Engineer: This site on a flowering-plant TATA-box-binding protein is a broad stretch of β-strands, with greasy side chains among polar and charged ones. How does a 73-residue minibinder cover the first kind without stranding the second away from water?

The target sequence is: MQNTIPRYAWDASDSAAVSGSNLLVYKITPQRFAAVIMRIREPKTTALIFASGKMVCTGAKSEQQSKLAARKYARIIQKLGFPAKFKDFKIQNIVGSCDVKFPIRLEGLAYSHGAFSSYEPELFPGLIYRMKQPKIVLLIFVSGKIVITGAKVRDETYTAFENIYPVLTEFRKNQQW

The starting binder is: MEIMVFSSNLEPALILLRYIEKNGSKKERKKARKLLKFVERPDLSDEDRLAVIYLAYMGYENGSMDGFDDDDE

Predicted complex (target, then binder):
């Protein structure tokens, strides 16, 4: 998006007409306006549209669907009367999640891998693991659920999982003593 | 593996978390407030903050913000 969207136009858009079947417009306040929030159902995504004309599209299940959704938002902006153009699309972050199906001893993992790990369960229940190669942040939970963030391409997500999996198995919880 | 794609940096991600804080269910709003406080820690990198925010947003979109949170199980 290259074009600035006037703040007052979005303030006036709190009407139900702008929020039709597939579109929800939300703002904070006119003087503290950060972004207009739009949502579409297919691909199911959320867009943040800034006064500068830049747009952030989130929630797509693939790189291709993210690009498709961004094009759809651009068309909606055009139909609202703004001379919007779709350009400069870039994937900024790919997030993967999976479940290894076994519980993990987070205390032991954090102790053994202290240089990479932050684990303070009274503040946040997941272990934050900062992998250096690839440069990826993982969230690891006692349940065996894993979140992998920071990838620019899908292969980095898969590589990070392959690298962490032996560590997860080494600290499998459920050992009887 | 489930993949979700984000085209954002820290400031847009914070806006998404604040959206959940205001528009989520009672439980989702409470979780979002707790996470907003957590990501204000000065010892976190922006990458750490993004990881936590994206976890919250994935849970919100999938209808379960507590699926990755041991406190709520």
């Amino acid at each position: 998006m290259q074009n600035t969207i006037p703040r007052y136009a979005w303030d006036a858009s709190d009407s139900a007409a702008v929020s039709g079947s597939n579109l929800l417009v939300y703002k904070i306040t006119p003087q503290r306006f950060a972004a207009v929030i739009m949502r579409i159902r297919e691909p199911k995504t959320t867009a943040l549209i800034f006064a500068s004309g830049k747009m952030v599209c989130t929630g797509a299940k693939s790189e291709q669907q993210s690009k498709l959704a961004a094009r759809k938002y651009a068309r909606i902006i055009q139909k609202l009367g703004f001379p919007a153009k779709f350009k400069d699309f870039k994937i900024q972050n790919i997030v993967g999640s999976c479940d290894v199906k076994f519980p993990i001893r987070l205390e032991g993992l954090a102790y053994s891998h202290g240089a990479f790990s932050s684990y303070e369960p009274e503040l946040f229940p997941g272990l934050i693991y900062r992998m250096k190669q690839p440069k990826i942040v993982l969230l690891i939970f006692v349940s065996g659920k894993i979140v992998i963030t920071g990838a620019k391409v899908r292969d980095e997500t898969y590589t990070a999982f392959e690298n962490i999996y032996p560590v997860l198995t080494e600290f499998r919880k459920n050992q009887q003593w | 593996m489930e993949i979700m794609v984000f085209s954002s940096n820290l400031e847009p991600a914070l806006i998404l978390l604040r959206y959940i804080e205001k528009n989520g269910s009672k439980k989702e709003r409470k979780k979002a407030r707790k996470l907003l406080k957590f990501v204000e820690r000065p010892d976190l990198s922006d990458e750490d903050r993004l990881a936590v925010i994206y976890l919250a947003y994935m849970g919100y979109e999938n209808g379960s913000m507590d699926g990755f949170d041991d406190d709520d199980e």

Analyst: It starts by pairing its strand with the target's backbone and laying helices across the surface. Every structure and binding effect here is computed, and none is measured.

Engineer: Take that binder as the baseline. True or false: a mutant with serine in place of Tyr57 and isoleucine in place of Phe68 would outperform it.

Analyst: False, it is predicted to do far worse. In the baseline, Tyr57 hydrogen-bonds to the target's Arg39 and Thr46, while Phe68 rests against target Ser97, Phe141, Lys145 and Val147. Smaller side chains may fall short of these partners, but the mutant's placement is too uncertain to tell.

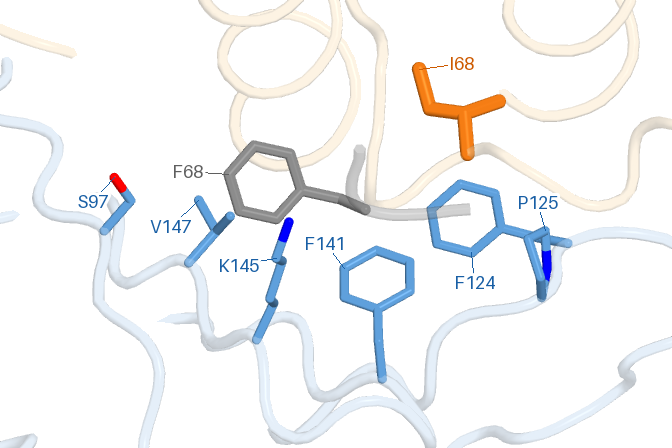
Isoleucine in place of Phe68, overlaid on the earlier pose near target Phe141, Lys145 and Val147, with the old side chain gray, the new one orange and target residues blue. Only one of the repeated predictions is pictured each time, with dashes for its possible hydrogen bonds; the text counts only contacts that most of the models share.

Engineer: If phenylalanine in place of Tyr19 and arginine in place of Leu55 were the only differences, would binding remain the same?

Analyst: No, predicted binding increases greatly, and this becomes the baseline. In the first helix, Phe19 keeps target Tyr26 and Ile37 and adds Arg39. In the third, Arg55 keeps target Leu139 and Phe141 and trades Phe124 for Val147. Arginine's long hydrocarbon stem can cover a greasy surface, though either mutation could contribute.

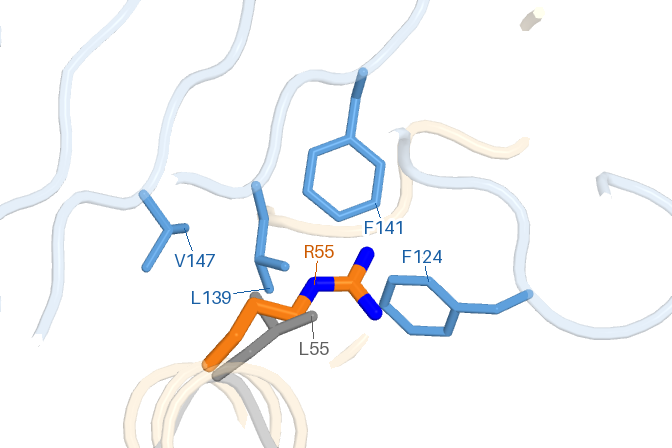
Arginine in place of Leu55, with target Phe124, Leu139, Phe141 and Val147.

Engineer: Is binding impaired by tyrosine in place of Phe19, with threonine in place of Ser64?

Analyst: Not at all; it is predicted to be enhanced, so both carry forward. Tyr19 gives up the contact with target Arg39, and loop position 64 has no lasting partner either way. The contacts don't explain the gain.

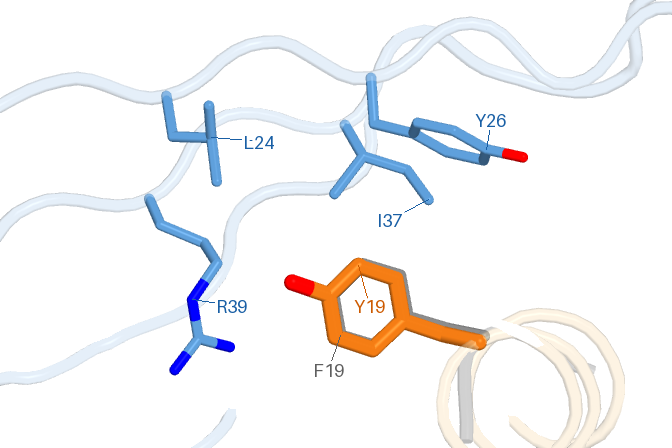
Tyrosine in place of Phe19, with target Tyr26, Ile37 and Arg39.

Engineer: Would you expect phenylalanine in place of Tyr19, plus glycine in place of Arg55, to loosen the binder's hold?

Analyst: Yes, the modelled hold loosens sharply. Phe19 regains target Arg39, but Gly55 loses target Leu139 and Phe141 and only grazes Val147. Since Phe19 appears in an earlier improvement, I suspect glycine, which removes that cover and tends to destabilize helices.

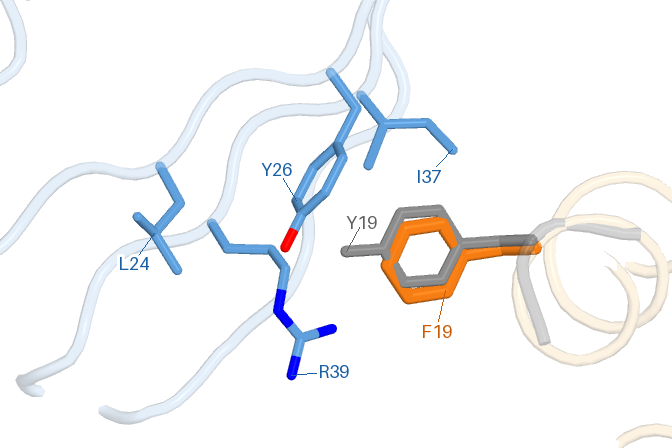
Phenylalanine in place of Tyr19, with target Tyr26, Ile37 and Arg39.

Engineer: Rate leucine in place of Arg55 with isoleucine in place of Met58: helps, hurts or neutral?

Analyst: It hurts predicted binding. Leu55 swaps target Val147 back for Phe124, while Ile58 keeps target Val95 but loses Ser97. Binder Tyr57 also loses its bond to target Arg39. Long, flexible side chains may suit this helix face better than branched ones.

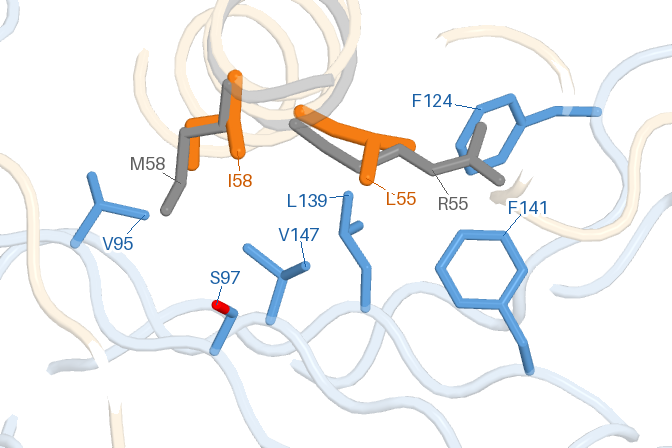
Leucine in place of Arg55 and isoleucine in place of Met58, with target Val95, Ser97, Phe124 and Val147.

Engineer: True or false: alanine in place of Ser8 and tryptophan in place of Glu47 would beat the baseline.

Analyst: False, the two are predicted to roughly tie, so the baseline stays. In the loop after the strand, Ala8 keeps a backbone bond to target Gln92 but loses serine's side-chain bond. Glu47 hardly reaches the target, whereas Trp47 lies against its Asn93, Thr149 and Gly150. A gain and a loss may cancel.

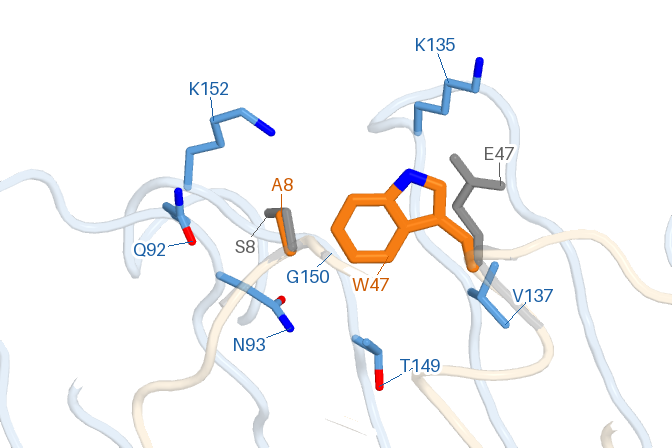
Tryptophan in place of Glu47 and alanine in place of Ser8, with target Gln92, Asn93, Thr149 and Gly150.

Engineer: With leucine in place of both Asp48 and Val52, would binding stay the same?

Analyst: No, it is expected to decrease. Leu48 meets target Phe124, Ile128 and Leu139, and Leu52 adds Leu139 to its contact with Phe124. But Asp48's salt bridge to target Arg130 disappears, and the extra greasy contact apparently cannot repay it.

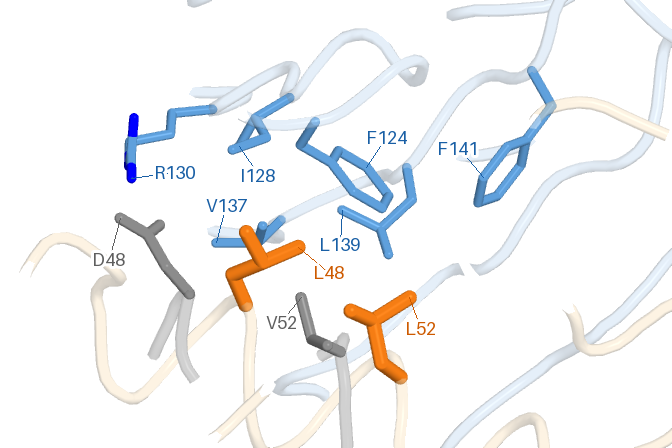
Leucine in place of Asp48 and Val52, with target Phe124, Ile128, Arg130 and Leu139.

Engineer: Do tyrosine in place of Phe6 and alanine in place of Arg55 impair binding?

Analyst: Yes, severely, by prediction. On the strand, Tyr6 keeps target Thr58, Val95 and the backbone bond to Asn93, and now leans on Asn93 too. Ala55 reaches only target Val147. As with glycine, uncovering target Leu139 and Phe141 is the likelier cost, though the added hydroxyl isn't cleared.

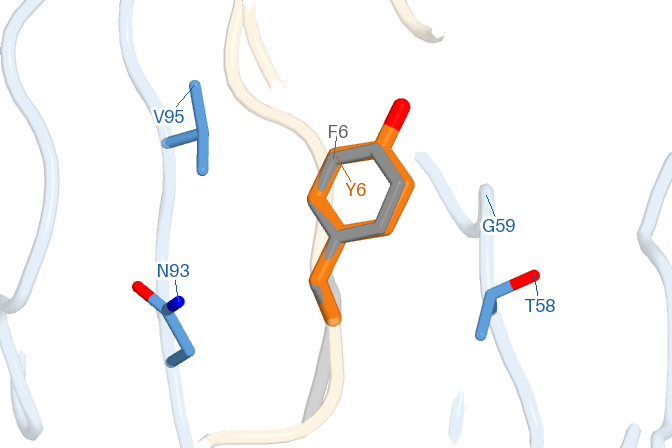
Tyrosine in place of Phe6, with target Thr58, Asn93 and Val95.

Engineer: Would glutamine in place of Glu47 and tyrosine in place of Glu61 loosen the hold?

Analyst: Yes, the computed hold loosens greatly. Position 47 stays marginal. Glu61 forms salt bridges with target Arg39 and Lys44, whereas Tyr61 merely rests on Lys44, and the binder shifts position. That basic pair probably needs an acidic partner.

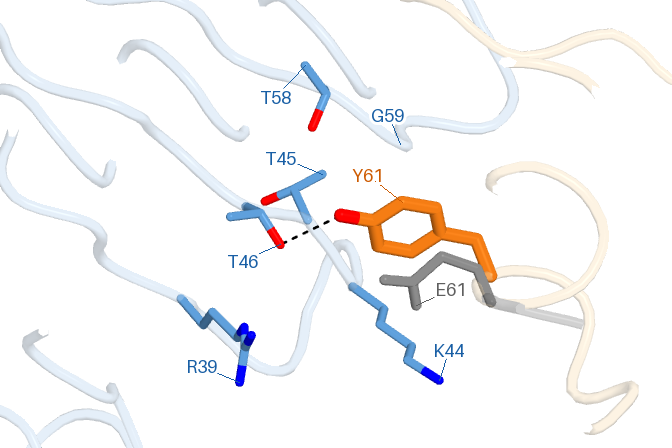
Tyrosine in place of Glu61, with target Arg39 and Lys44.

Engineer: How do you rate tryptophan in place of Tyr19 with isoleucine in place of Val52?

Analyst: It hurts predicted binding badly. Trp19 touches the same target Tyr26 and Ile37, Ile52 adds target Leu139, and bonds around the binder's strand rearrange. Extra bulk may disturb the fit, but the contacts offer no clear explanation.

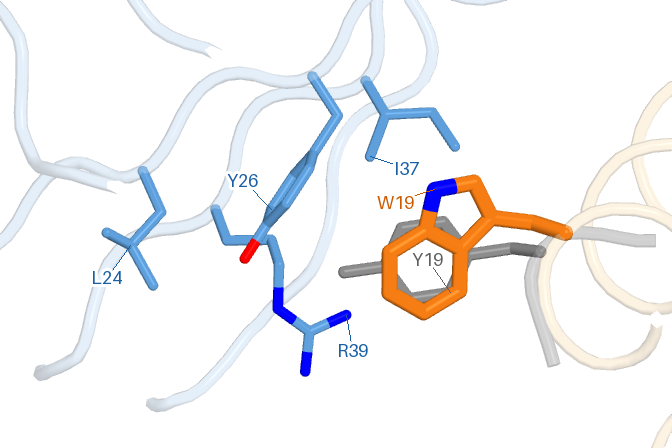
Tryptophan in place of Tyr19, with target Tyr26 and Ile37.

Engineer: True or false: leucine in place of Phe38 and phenylalanine in place of Asp70 would outperform the baseline.

Analyst: False, the prediction is far worse. In the second helix, Phe38 spans target Leu123 and Phe124, but Leu38 reaches only Phe124. In the tail, Phe70 adds target Phe124 to its contact with Pro125. Either the lost ring or the lost charge could be responsible.

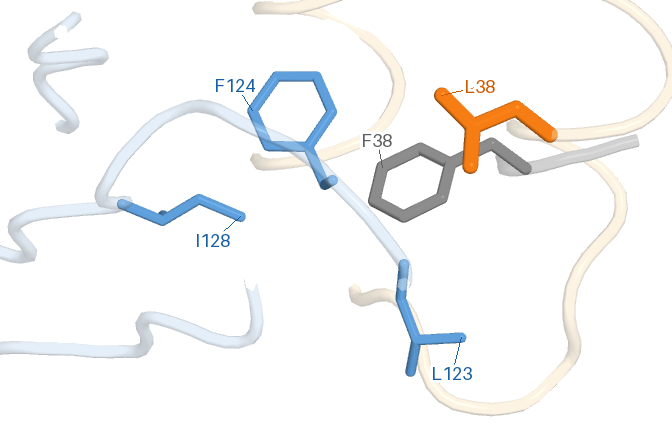
Leucine in place of Phe38, with target Leu123 and Phe124.

Engineer: If phenylalanine in place of Leu16 and glutamate in place of Lys22 were the only changes, would binding be unaltered?

Analyst: No, modelled binding drops steeply. Phe16 keeps target Leu48 and Thr58 and adds Thr46 and Val56, while position 22 just brushes the target either way. Binder Ser7 and Ser8 lose backbone bonds to target Asn93 and Gln92, so the ring may be crowding that loop.

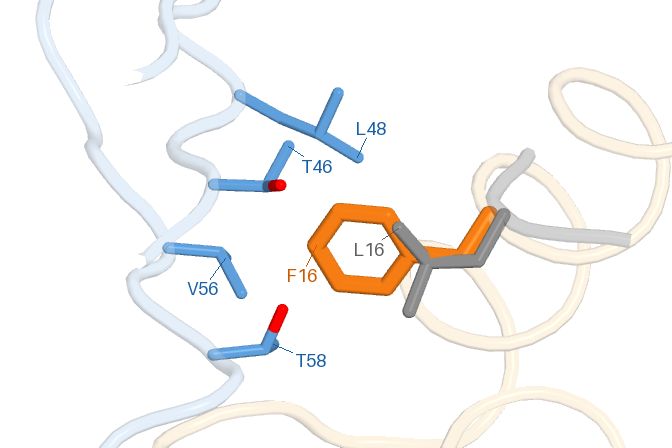
Phenylalanine in place of Leu16, with target Thr46, Leu48, Val56 and Thr58.

Engineer: Is binding impaired by proline in place of Met4 and arginine in place of Ser8?

Analyst: Yes, it is predicted to be heavily impaired. Pro4 retains a backbone bond with target Val95 but loses Gly59, and proline generally suits strands poorly. Arg8 bonds to the target's backbone at Gln92 and Gly150, yet puts a positive charge against target Lys152. Both could cost.

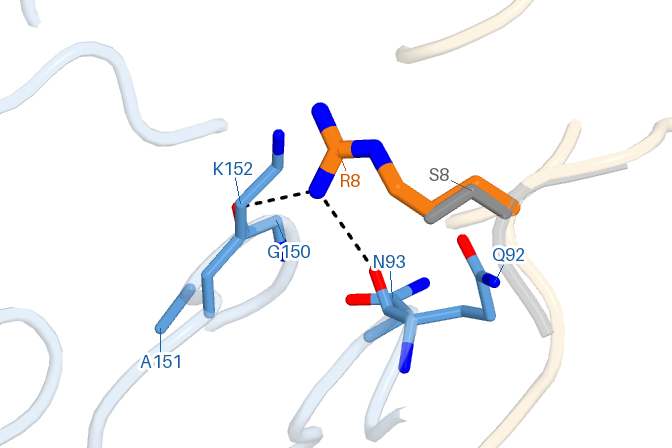
Arginine in place of Ser8, with target Gln92, Gly150 and Lys152.

Engineer: Would you expect isoleucine in place of Val5 and aspartate in place of Ser8 to loosen the hold?

Analyst: No, the predicted hold tightens, making this the baseline. Ile5 preserves the backbone bonds to target Gly59 and Ala60, keeps Ser66, and exchanges Ile91 for packing against Ala60, Ser62 and Ile94. Asp8 keeps its backbone bond to target Gln92, hydrogen-bonds to Asn93 and forms a salt bridge with Lys152. Fuller packing and matched charge plausibly both help.

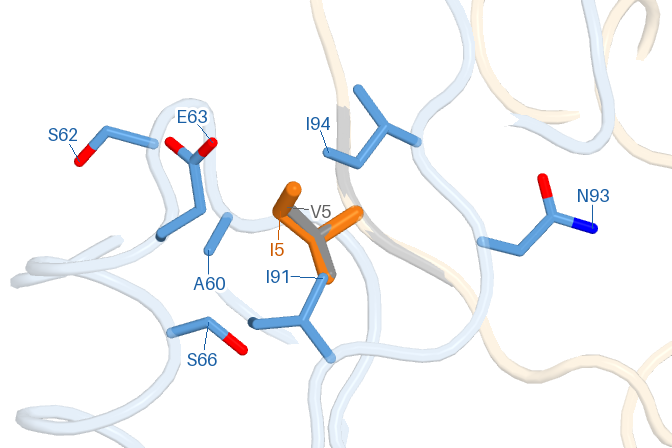
Isoleucine in place of Val5, with target Ala60, Ser62, Ser66 and Ile94.

Engineer: Rate glutamate in place of Tyr19 with aspartate in place of Glu73.

Analyst: About neutral in the prediction, so neither is kept. Glu19 still touches target Ile37 and gains a salt bridge to Arg39, but binder Tyr57 loses its bond to that arginine, perhaps an even trade. Position 73 has no regular contact before or after.

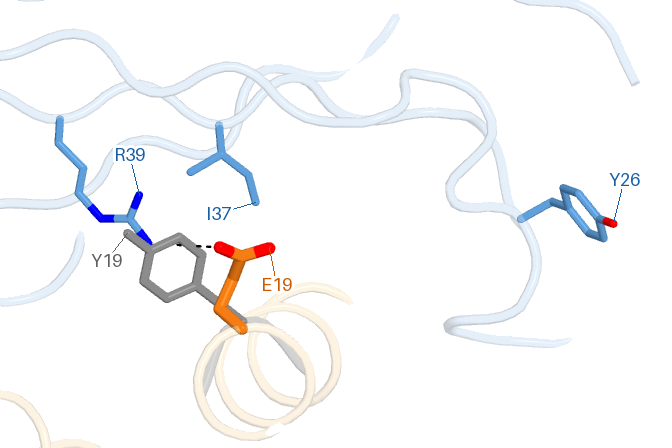
Glutamate in place of Tyr19, with target Ile37 and Arg39.

Engineer: True or false: proline in place of Leu14 and valine in place of Leu44 would outperform the baseline.

Analyst: False, it is expected to fall far short. Leu14 has no stable target contact, and Leu44, in a loop, only skims target Ile128. The mutant cannot be placed reliably; proline may break the first helix.

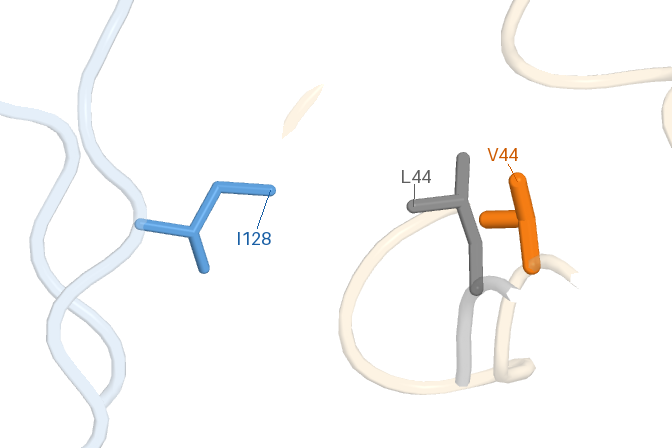
Valine in place of Leu44, with target Ile128.

Engineer: Which design comes out best overall?

Analyst: The one carrying Ile5, Asp8, Arg55 and Thr64. It is predicted to bind far better than the start, with a confidently modelled interface.

Its sequence is: MEIMIFSDNLEPALILLRYIEKNGSKKERKKARKLLKFVERPDLSDEDRLAVIYRAYMGYENGTMDGFDDDDE

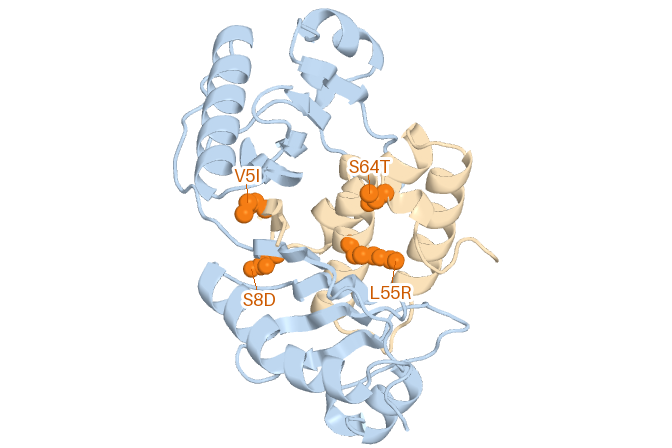
The final complex, with the target pale blue, the binder pale orange and side chains that differ from the start as orange spheres.

Engineer: So what does this target want from a binder?

Analyst: Mutations come in pairs, so individual roles are inferences. The predictions favor a binder strand bonded to the target's backbone at Gly59, Ala60, Asn93, Val95 and Ser97, with isoleucine at binder position 5. They favor a long side chain at 55, arginine among those tried, over target Leu139, Phe141 and Val147. Binder Leu16, Phe38, Met58 and Tyr57 supply further packing and hydrogen bonds.

They also favor acids facing the target's basic residues: Asp8 for Lys152, Asp48 for Arg130, and Glu61 for Arg39 and Lys44. Binder positions 19 and 47 appear to tolerate some variety. The predictions argue against shrinking 55, trading those salt bridges for hydrophobic contact, adding bulk at 16 or 52, and putting proline in the strand or first helix.